The starting design was a nanobody directed at a heavy-metal-associated domain-containing protein from Myroides. It was modelled lying against the target's strands, using all three CDR loops and part of its framework. Everything here, structures and binding outcomes alike, was predicted by computation, and nothing was measured in an assay.

Target: MSHDILKVSGNCEMCKSRIEKAAKSIKGVYSANWDVKAKVIHLDFDSKTTSKSNISKAIAKVGHDTELDKASKAAYDNLPSCCLYDR

Starting nanobody: QVQLQESGGGLVQPGGSLRLSCAASGSSLIFYFMGWYRQPPGKQREWVATITKNGNAVYADSVKGRFAISRDNAKNTVYLQMNDLKPEDTAVYYCNARRGSLTSWGQGTQVTVSS

This is the structural model for those sequences.
Amino acid sequence: MSHDILKVSGNCEMCKSRIEKAAKSIKGVYSANWDVKAKVIHLDFDSKTTSKSNISKAIAKVGHDTELDKASKAAYDNLPSCCLYDR
Amino acid sequence: QVQLQESGGGLVQPGGSLRLSCAASGSSLIFYFMGWYRQPPGKQREWVATITKNGNAVYADSVKGRFAISRDNAKNTVYLQMNDLKPEDTAVYYCNARRGSLTSWGQGTQVTVSS
């Protein structure tokens, strides 16, 4: 079991749901909790199955920049207007 | 259920230092991400620092290089060493514990930086 944190951009509770769902979609993630005020996600995952890097890529694919990966313009532009964070 | 008690707040001059403590009871801190938040007068609570279960630390930009979060699992306690304090650091400081979706808060300790 690995425990790590990752900075993830976002604004609101809708962002929280999207970010956590993306992280949890990765096989081996047991827990993902994004703190809206801290802009960090707390992760518990099986390091034999996945990695912080793989989880970061999954989050970026749904439009949310991380400290490791930037979302594509298309993914960012598809976010609801209330979720368009400053980048 | 973890219960958290902050201490170590007080009045300090600009440039001074304080060390805050957060003593945990009811559960071991080894299961938790621990953090510090602060609420300045008339403002919303803001994040200061987080320490992982393994001791890795992340800081808000406004406190990087001045503050240090640490944990002592044997004493079931988390610390926030605050150096080079500035008037804008004046706030009630809250300890926070996270485990999955569970969140626990302390009652806060006042830090006042004034000449």

Residues are numbered sequentially along each chain, not by an antibody scheme. The binder's Phe33, in CDR1, lay against the target's His3, Asp4, Ile5 and His42. CDR2 covered His3 and Ile5 and paired a charge with Asp44, while CDR3 reached the target's Asn33 and Asp35. In the framework, Tyr37 hydrogen-bonded to the target's Asp35, and Trp47 rested on its Ala38. Each round mutated the best binder so far, called the baseline.

The first round put isoleucine in place of both Phe33 and Thr52, a CDR2 residue resting on the target's Ile5. Predicted affinity was compromised, and the variant could not be placed reliably on the target. Losing the broad aromatic ring may have mattered, as may the added bulk at 52.

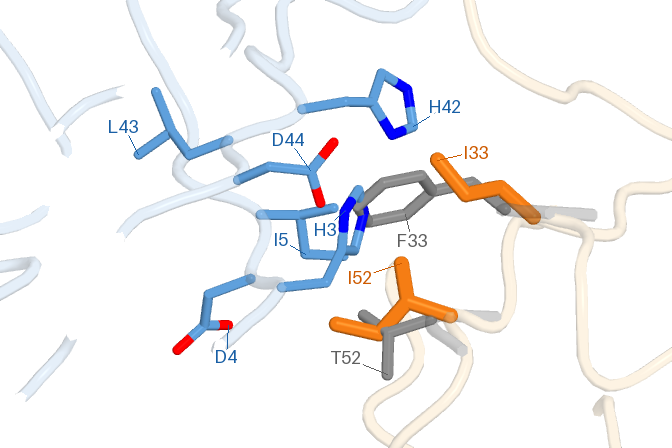
Isoleucine in place of Phe33 and Thr52 near the target's His3, Asp4, Ile5 and His42, with old side chains gray, new ones orange and target residues blue. Only one of the repeated predictions is pictured each time, with dashes for its possible hydrogen bonds; the text goes by what most predictions agree on, which may be fewer bonds.

Round two changed CDR2, with arginine in place of Lys53 and aspartate in place of Asn54. The lysine had hydrogen-bonded to the target's His3 and formed a salt bridge with Asp44; the asparagine only grazed His3. The predicted outcome was a decline. No dependable complex emerged, although arginine preserved the positive charge.

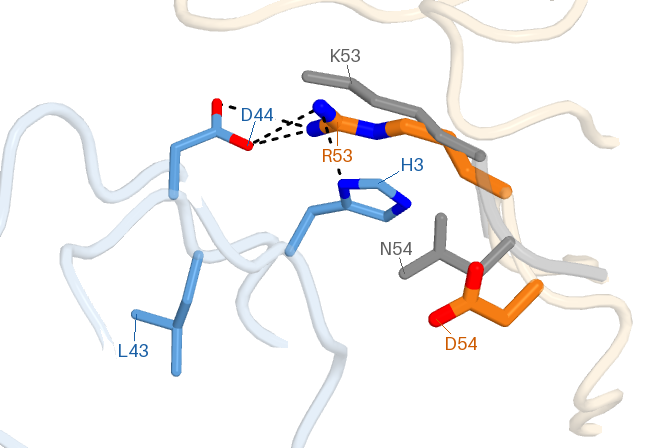
Arginine in place of Lys53 and aspartate in place of Asn54, by the target's His3 and Asp44.

Round three put proline in place of Phe33 and glycine in place of Lys53, both of which had touched the target's His3. Next to the baseline, this variant was predicted to bind worse. Its position was uncertain, plausibly because two large contacting side chains had gone at once.

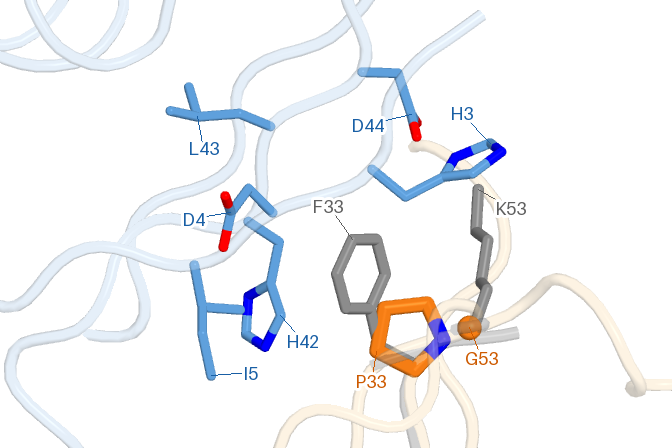
Proline in place of Phe33 and glycine in place of Lys53, laid onto the baseline's pose by the target's His3, Ile5, His42 and Asp44.

In round four came valine in place of Thr50, a CDR2 residue brushing the target's Ile5 and His42, and alanine in place of Ser101, a CDR3 residue brushing its Asn33. The variant was expected to bind less tightly. It found no clear placement. Each mutation removed a hydroxyl, but such light contacts do not explain the loss.

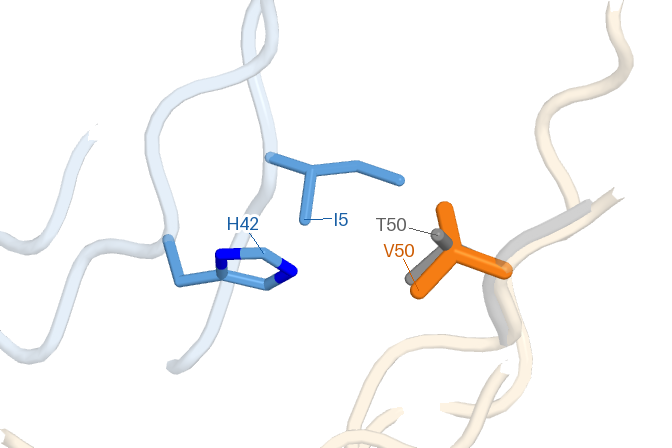
Valine in place of Thr50, laid onto the baseline's pose near the target's Ile5 and His42.

Round five tried methionine in place of Phe33 and glutamine in place of Lys53, again the residues beside the target's His3. In silico, this looked like a downgrade. The modelled complex was unreliable, perhaps because flexible methionine imitates a flat ring poorly.

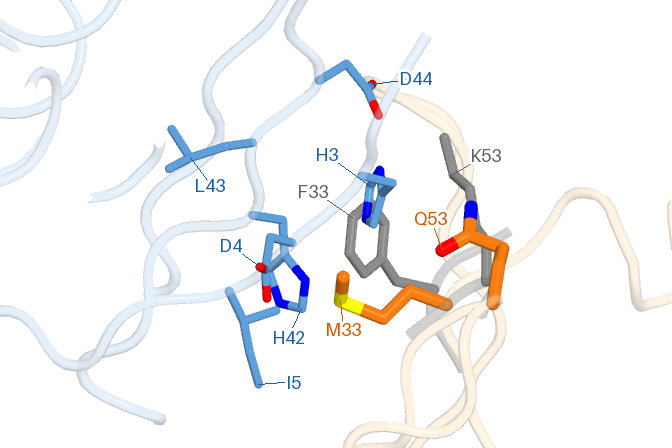
Methionine in place of Phe33 and glutamine in place of Lys53, near the target's His3, His42 and Asp44.

Round six introduced leucine in place of Thr50 and lysine in place of Thr52, both neighbors of the target's Ile5. Computed affinity suffered, and no convincing arrangement was found. Longer side chains may have crowded this spot, and a charge is a poor partner for isoleucine.

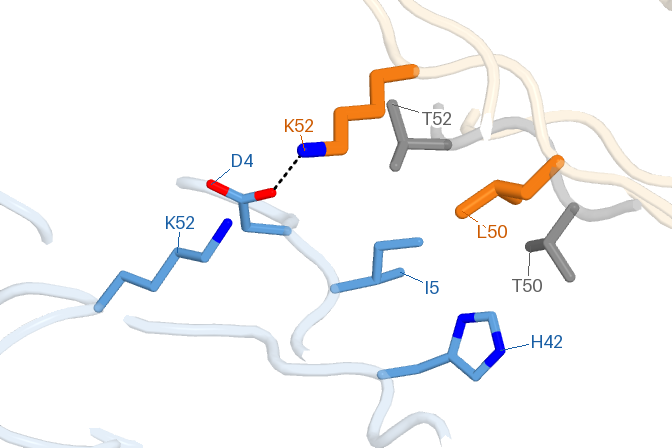
Leucine in place of Thr50 and lysine in place of Thr52, near the target's Asp4, Ile5 and His42.

Round seven put proline in place of Lys53, the partner of the target's His3 and Asp44, and phenylalanine in place of Asn54, at the edge of His3. Predicted binding was about unchanged, so the baseline stayed. Both new residues lay against His3, while the binder's Trp47 gained contact with Val40 and its Thr50 with Ile5. This packing may have offset the lost hydrogen bond and salt bridge, which were evidently not indispensable.

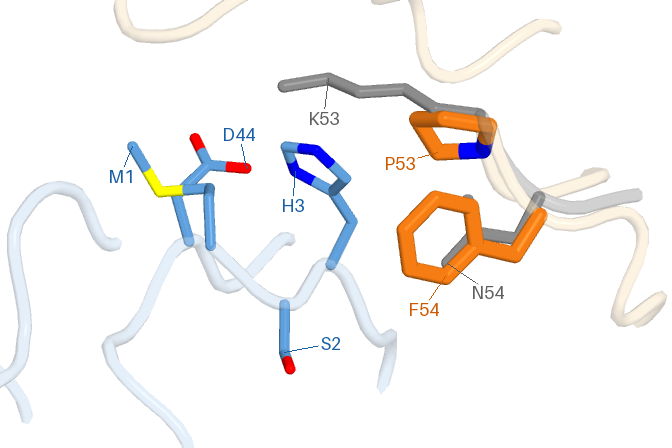
Proline in place of Lys53 and phenylalanine in place of Asn54, by the target's His3 and Asp44.

Round eight combined isoleucine in place of Thr52, on the target's Ile5, with valine in place of Tyr59, a CDR2 residue just reaching its Lys7. Compared with the baseline, modelled binding was worse, with no trustworthy placement. A greasier residue at 52 had again failed to help, though it had not been tested alone.

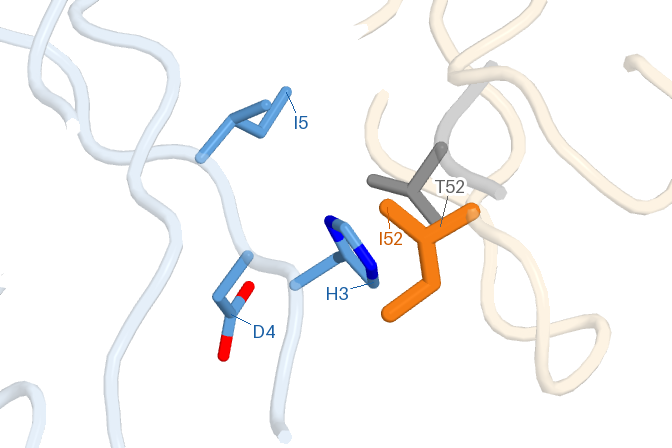
Isoleucine in place of Thr52, near the target's His3, Asp4 and Ile5.

Round nine put arginine in place of Asn56, which skimmed the target's Asp4 from CDR2, and lysine in place of Arg98. That CDR3 arginine had hydrogen-bonded to the target's Asn33, formed a salt bridge with Asp35 and leaned on His42. The variant was expected to hold the target less tightly. Its binding mode was unresolved. Lysine kept the charge but lacked arginine's flat end, which may have suited His42.

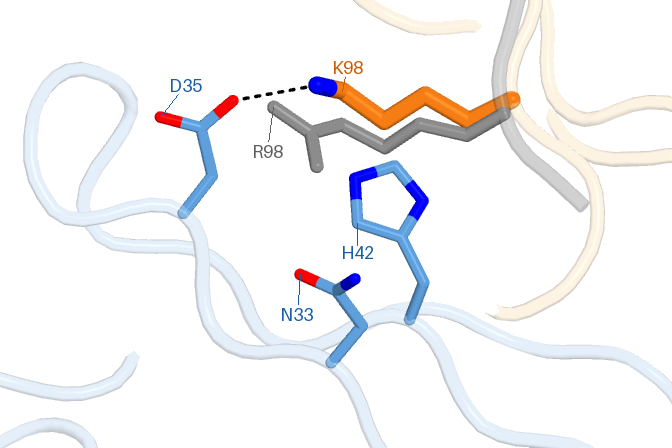
Lysine in place of Arg98, by the target's Asn33, Asp35 and His42.

Round ten tested phenylalanine in place of Tyr59, near the target's Lys7, and serine in place of Gly100, a CDR3 residue close to its Ser31 and Asn33. The calculation suggested a step down and gave no firm placement. The loop may have needed glycine's backbone freedom.

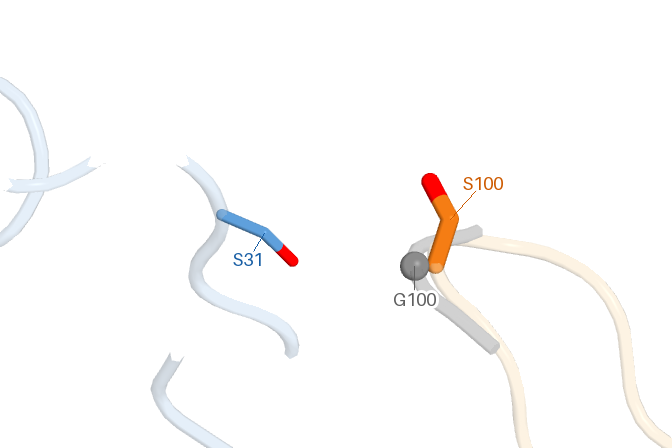
Serine in place of Gly100, near the target's Ser31.

Round eleven brought glutamate in place of Asn54 and lysine in place of Tyr59, which lightly touched the target's His3 and Lys7, respectively. Predicted affinity was impaired, and the complex was poorly defined. Repulsion between the new lysine and Lys7 was one possible cause.

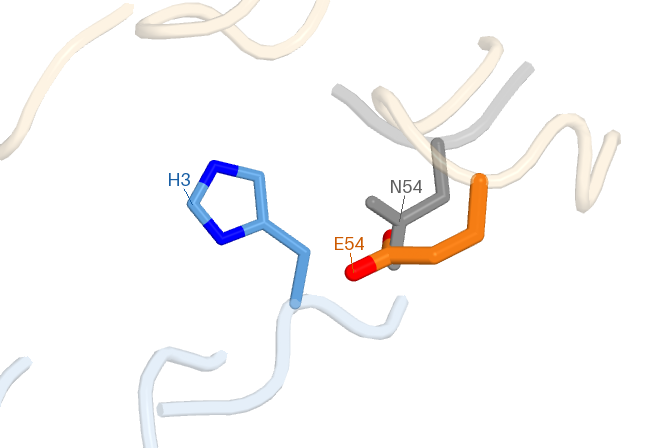
Glutamate in place of Asn54, beside the target's His3.

Round twelve put alanine in place of both Thr50, near the target's Ile5 and His42, and Val58, a CDR2 residue pressed against Ile5. The computed result was a decline, with no secure fit. Trimming both probably left that hydrophobic side chain less well covered.

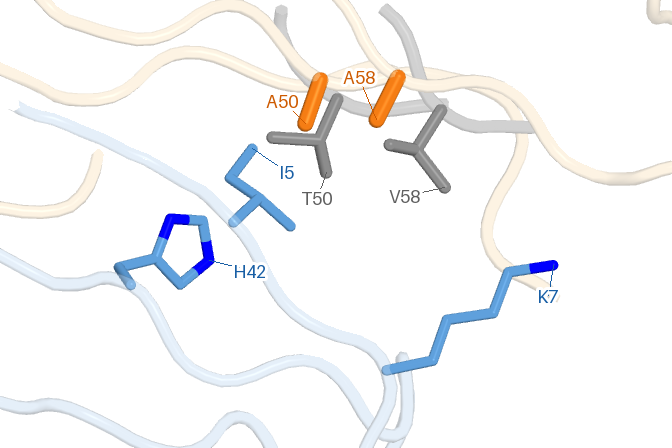
Alanine in place of Thr50 and Val58, near the target's Ile5, Lys7 and His42.

Round thirteen used tryptophan in place of Thr52, over the target's Ile5, and alanine in place of Gly100, near its Ser31 and Asn33. Against the baseline, predicted binding was poorer. The variant could not be positioned with confidence; the indole may have been too large, or the loop may have missed its glycine.

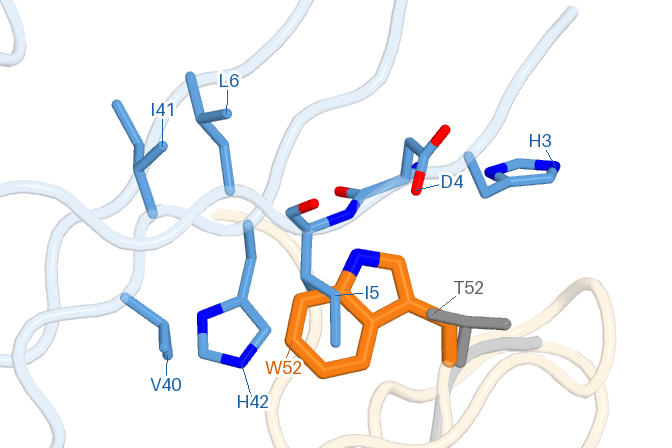
Tryptophan in place of Thr52, laid onto the baseline's pose among the target's His3, Asp4, Ile5 and His42.

Round fourteen placed leucine at both Thr50 and Thr52, beside the target's Ile5. The variant was expected to bind more weakly, and its orientation remained doubtful. Since both side chains were hydrophobic, crowding seemed the likely difficulty.

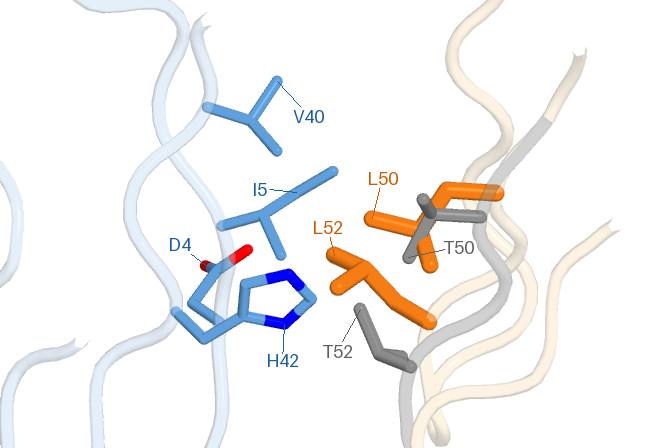
Leucine in place of Thr50 and Thr52, near the target's Ile5, Val40 and His42.

Round fifteen put aspartate in place of Arg98, the partner of the target's Asp35, and glutamate in place of Gly100, near its Ser31 and Asn33. In silico, this appeared a downgrade, without a credible complex. Two new negative charges near Asp35 would probably have been repelled.

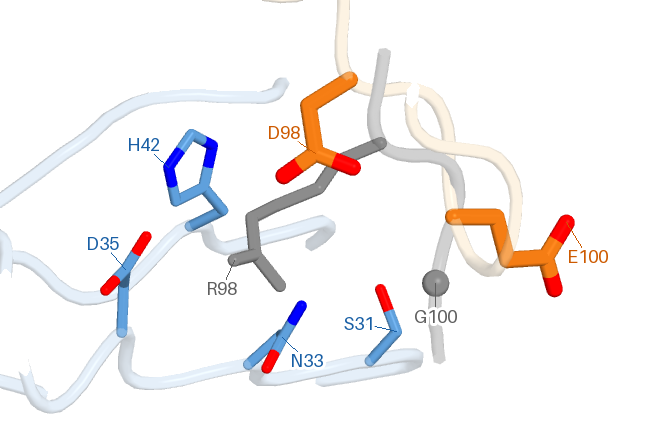
Aspartate in place of Arg98 and glutamate in place of Gly100, near the target's Ser31, Asn33, Asp35 and His42.

Round sixteen introduced serine in place of Thr52, on the target's Ile5, and phenylalanine in place of Arg98, which engaged its Asn33, Asp35 and His42. Predicted affinity was greatly improved, and this variant became the baseline. Ser52 hydrogen-bonded to the backbone of the target's His3 and touched both His3 and Ile5. Phe98 lay against Asp35 and His42, giving up arginine's polar bonds.

Elsewhere, the binder's Trp47 gained the target's Lys7 and Val40, and Thr50 settled on Ile5. Phe33 lost contact with Asp4, and Lys53 lost its hydrogen bond to His3. The smaller serine may have let CDR2 approach the strand, while the ring offered His42 a broad surface. Neither mutation was tested alone, so the credit belongs to the pair.

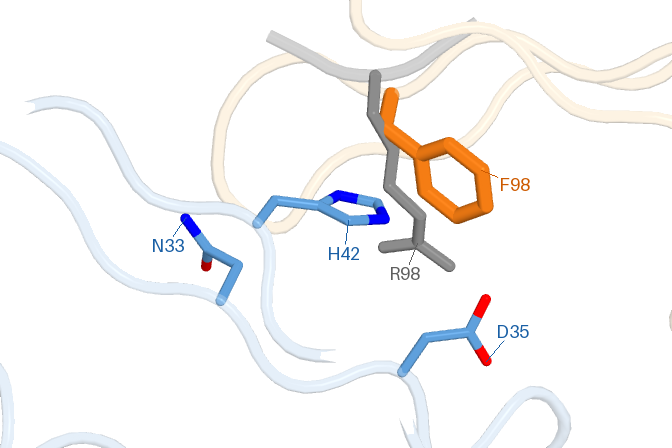
Phenylalanine in place of Arg98, by the target's Asn33, Asp35 and His42.

Round seventeen, made on that new baseline, put aspartate in place of Asn54, by then resting on the target's His3, and leucine in place of Val58, on its Ile5. The predicted outcome was an improvement, and both mutations were kept. Asp54 stayed against His3 and hydrogen-bonded to its backbone, while Leu58 spanned the target's Ile5, Leu6, Lys7 and Val40. The binder's Asn56 moved its hydrogen bond from the His3 backbone to Asp4, Ser52 traded side-chain packing on His3 for Asp4, and Phe33 reached Asp44.

Leucine's longer reach plausibly filled out a hydrophobic patch. Aspartate at 54 had also appeared in the weaker variant of round two, so its own contribution remained uncertain.

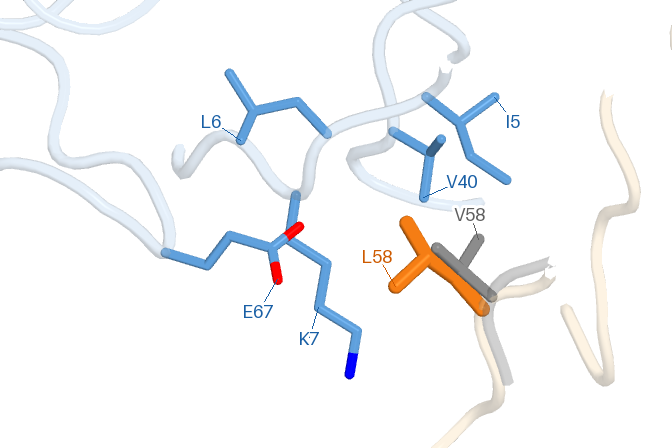
Leucine in place of Val58, near the target's Ile5, Leu6, Lys7 and Val40.

This was the best design overall, carrying Ser52, Asp54, Leu58 and Phe98. It was predicted to bind far better than the start, through a confidently modelled interface.

Final nanobody: QVQLQESGGGLVQPGGSLRLSCAASGSSLIFYFMGWYRQPPGKQREWVATISKDGNALYADSVKGRFAISRDNAKNTVYLQMNDLKPEDTAVYYCNAFRGSLTSWGQGTQVTVSS

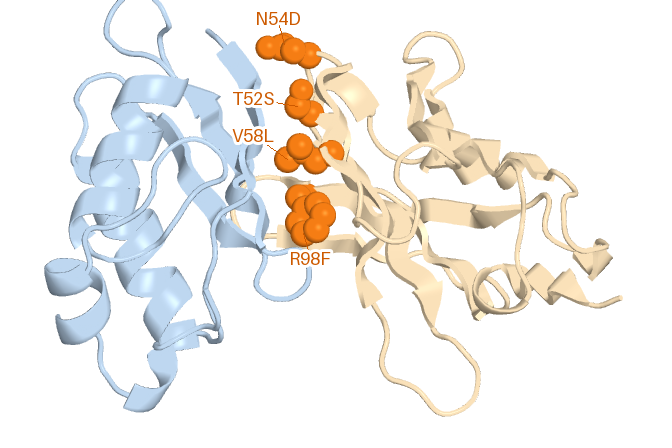
The whole final complex, with the target pale blue, the binder pale orange and side chains that differ from the start as orange spheres.

Taken together, the predictions favored a binder that covered the target's Ile5, Val40 and His42 with well-fitted side chains: aromatic rings at 33, 47 and 98, threonine at 50 and leucine at 58. Along the target's first strand they favored short polar residues, with Ser52 and Asp54 bonding to the His3 backbone and Asn56 to Asp4. Around this core, the binder's Tyr37 bonded to Asp35, the backbones of Tyr59 and Gly100 bonded to Lys7 and Asn33, and Lys53 and Asp61 formed salt bridges with Asp44 and Lys7.

The predictions disfavored larger residues at 52, acidic residues in CDR3 near the target's Asp35, and every replacement tried for the binder's Phe33, Thr50, Tyr59 or Gly100. Because mutations always came in pairs, these preferences remain inferences, but they suggest that close fit counted for more than keeping every salt bridge.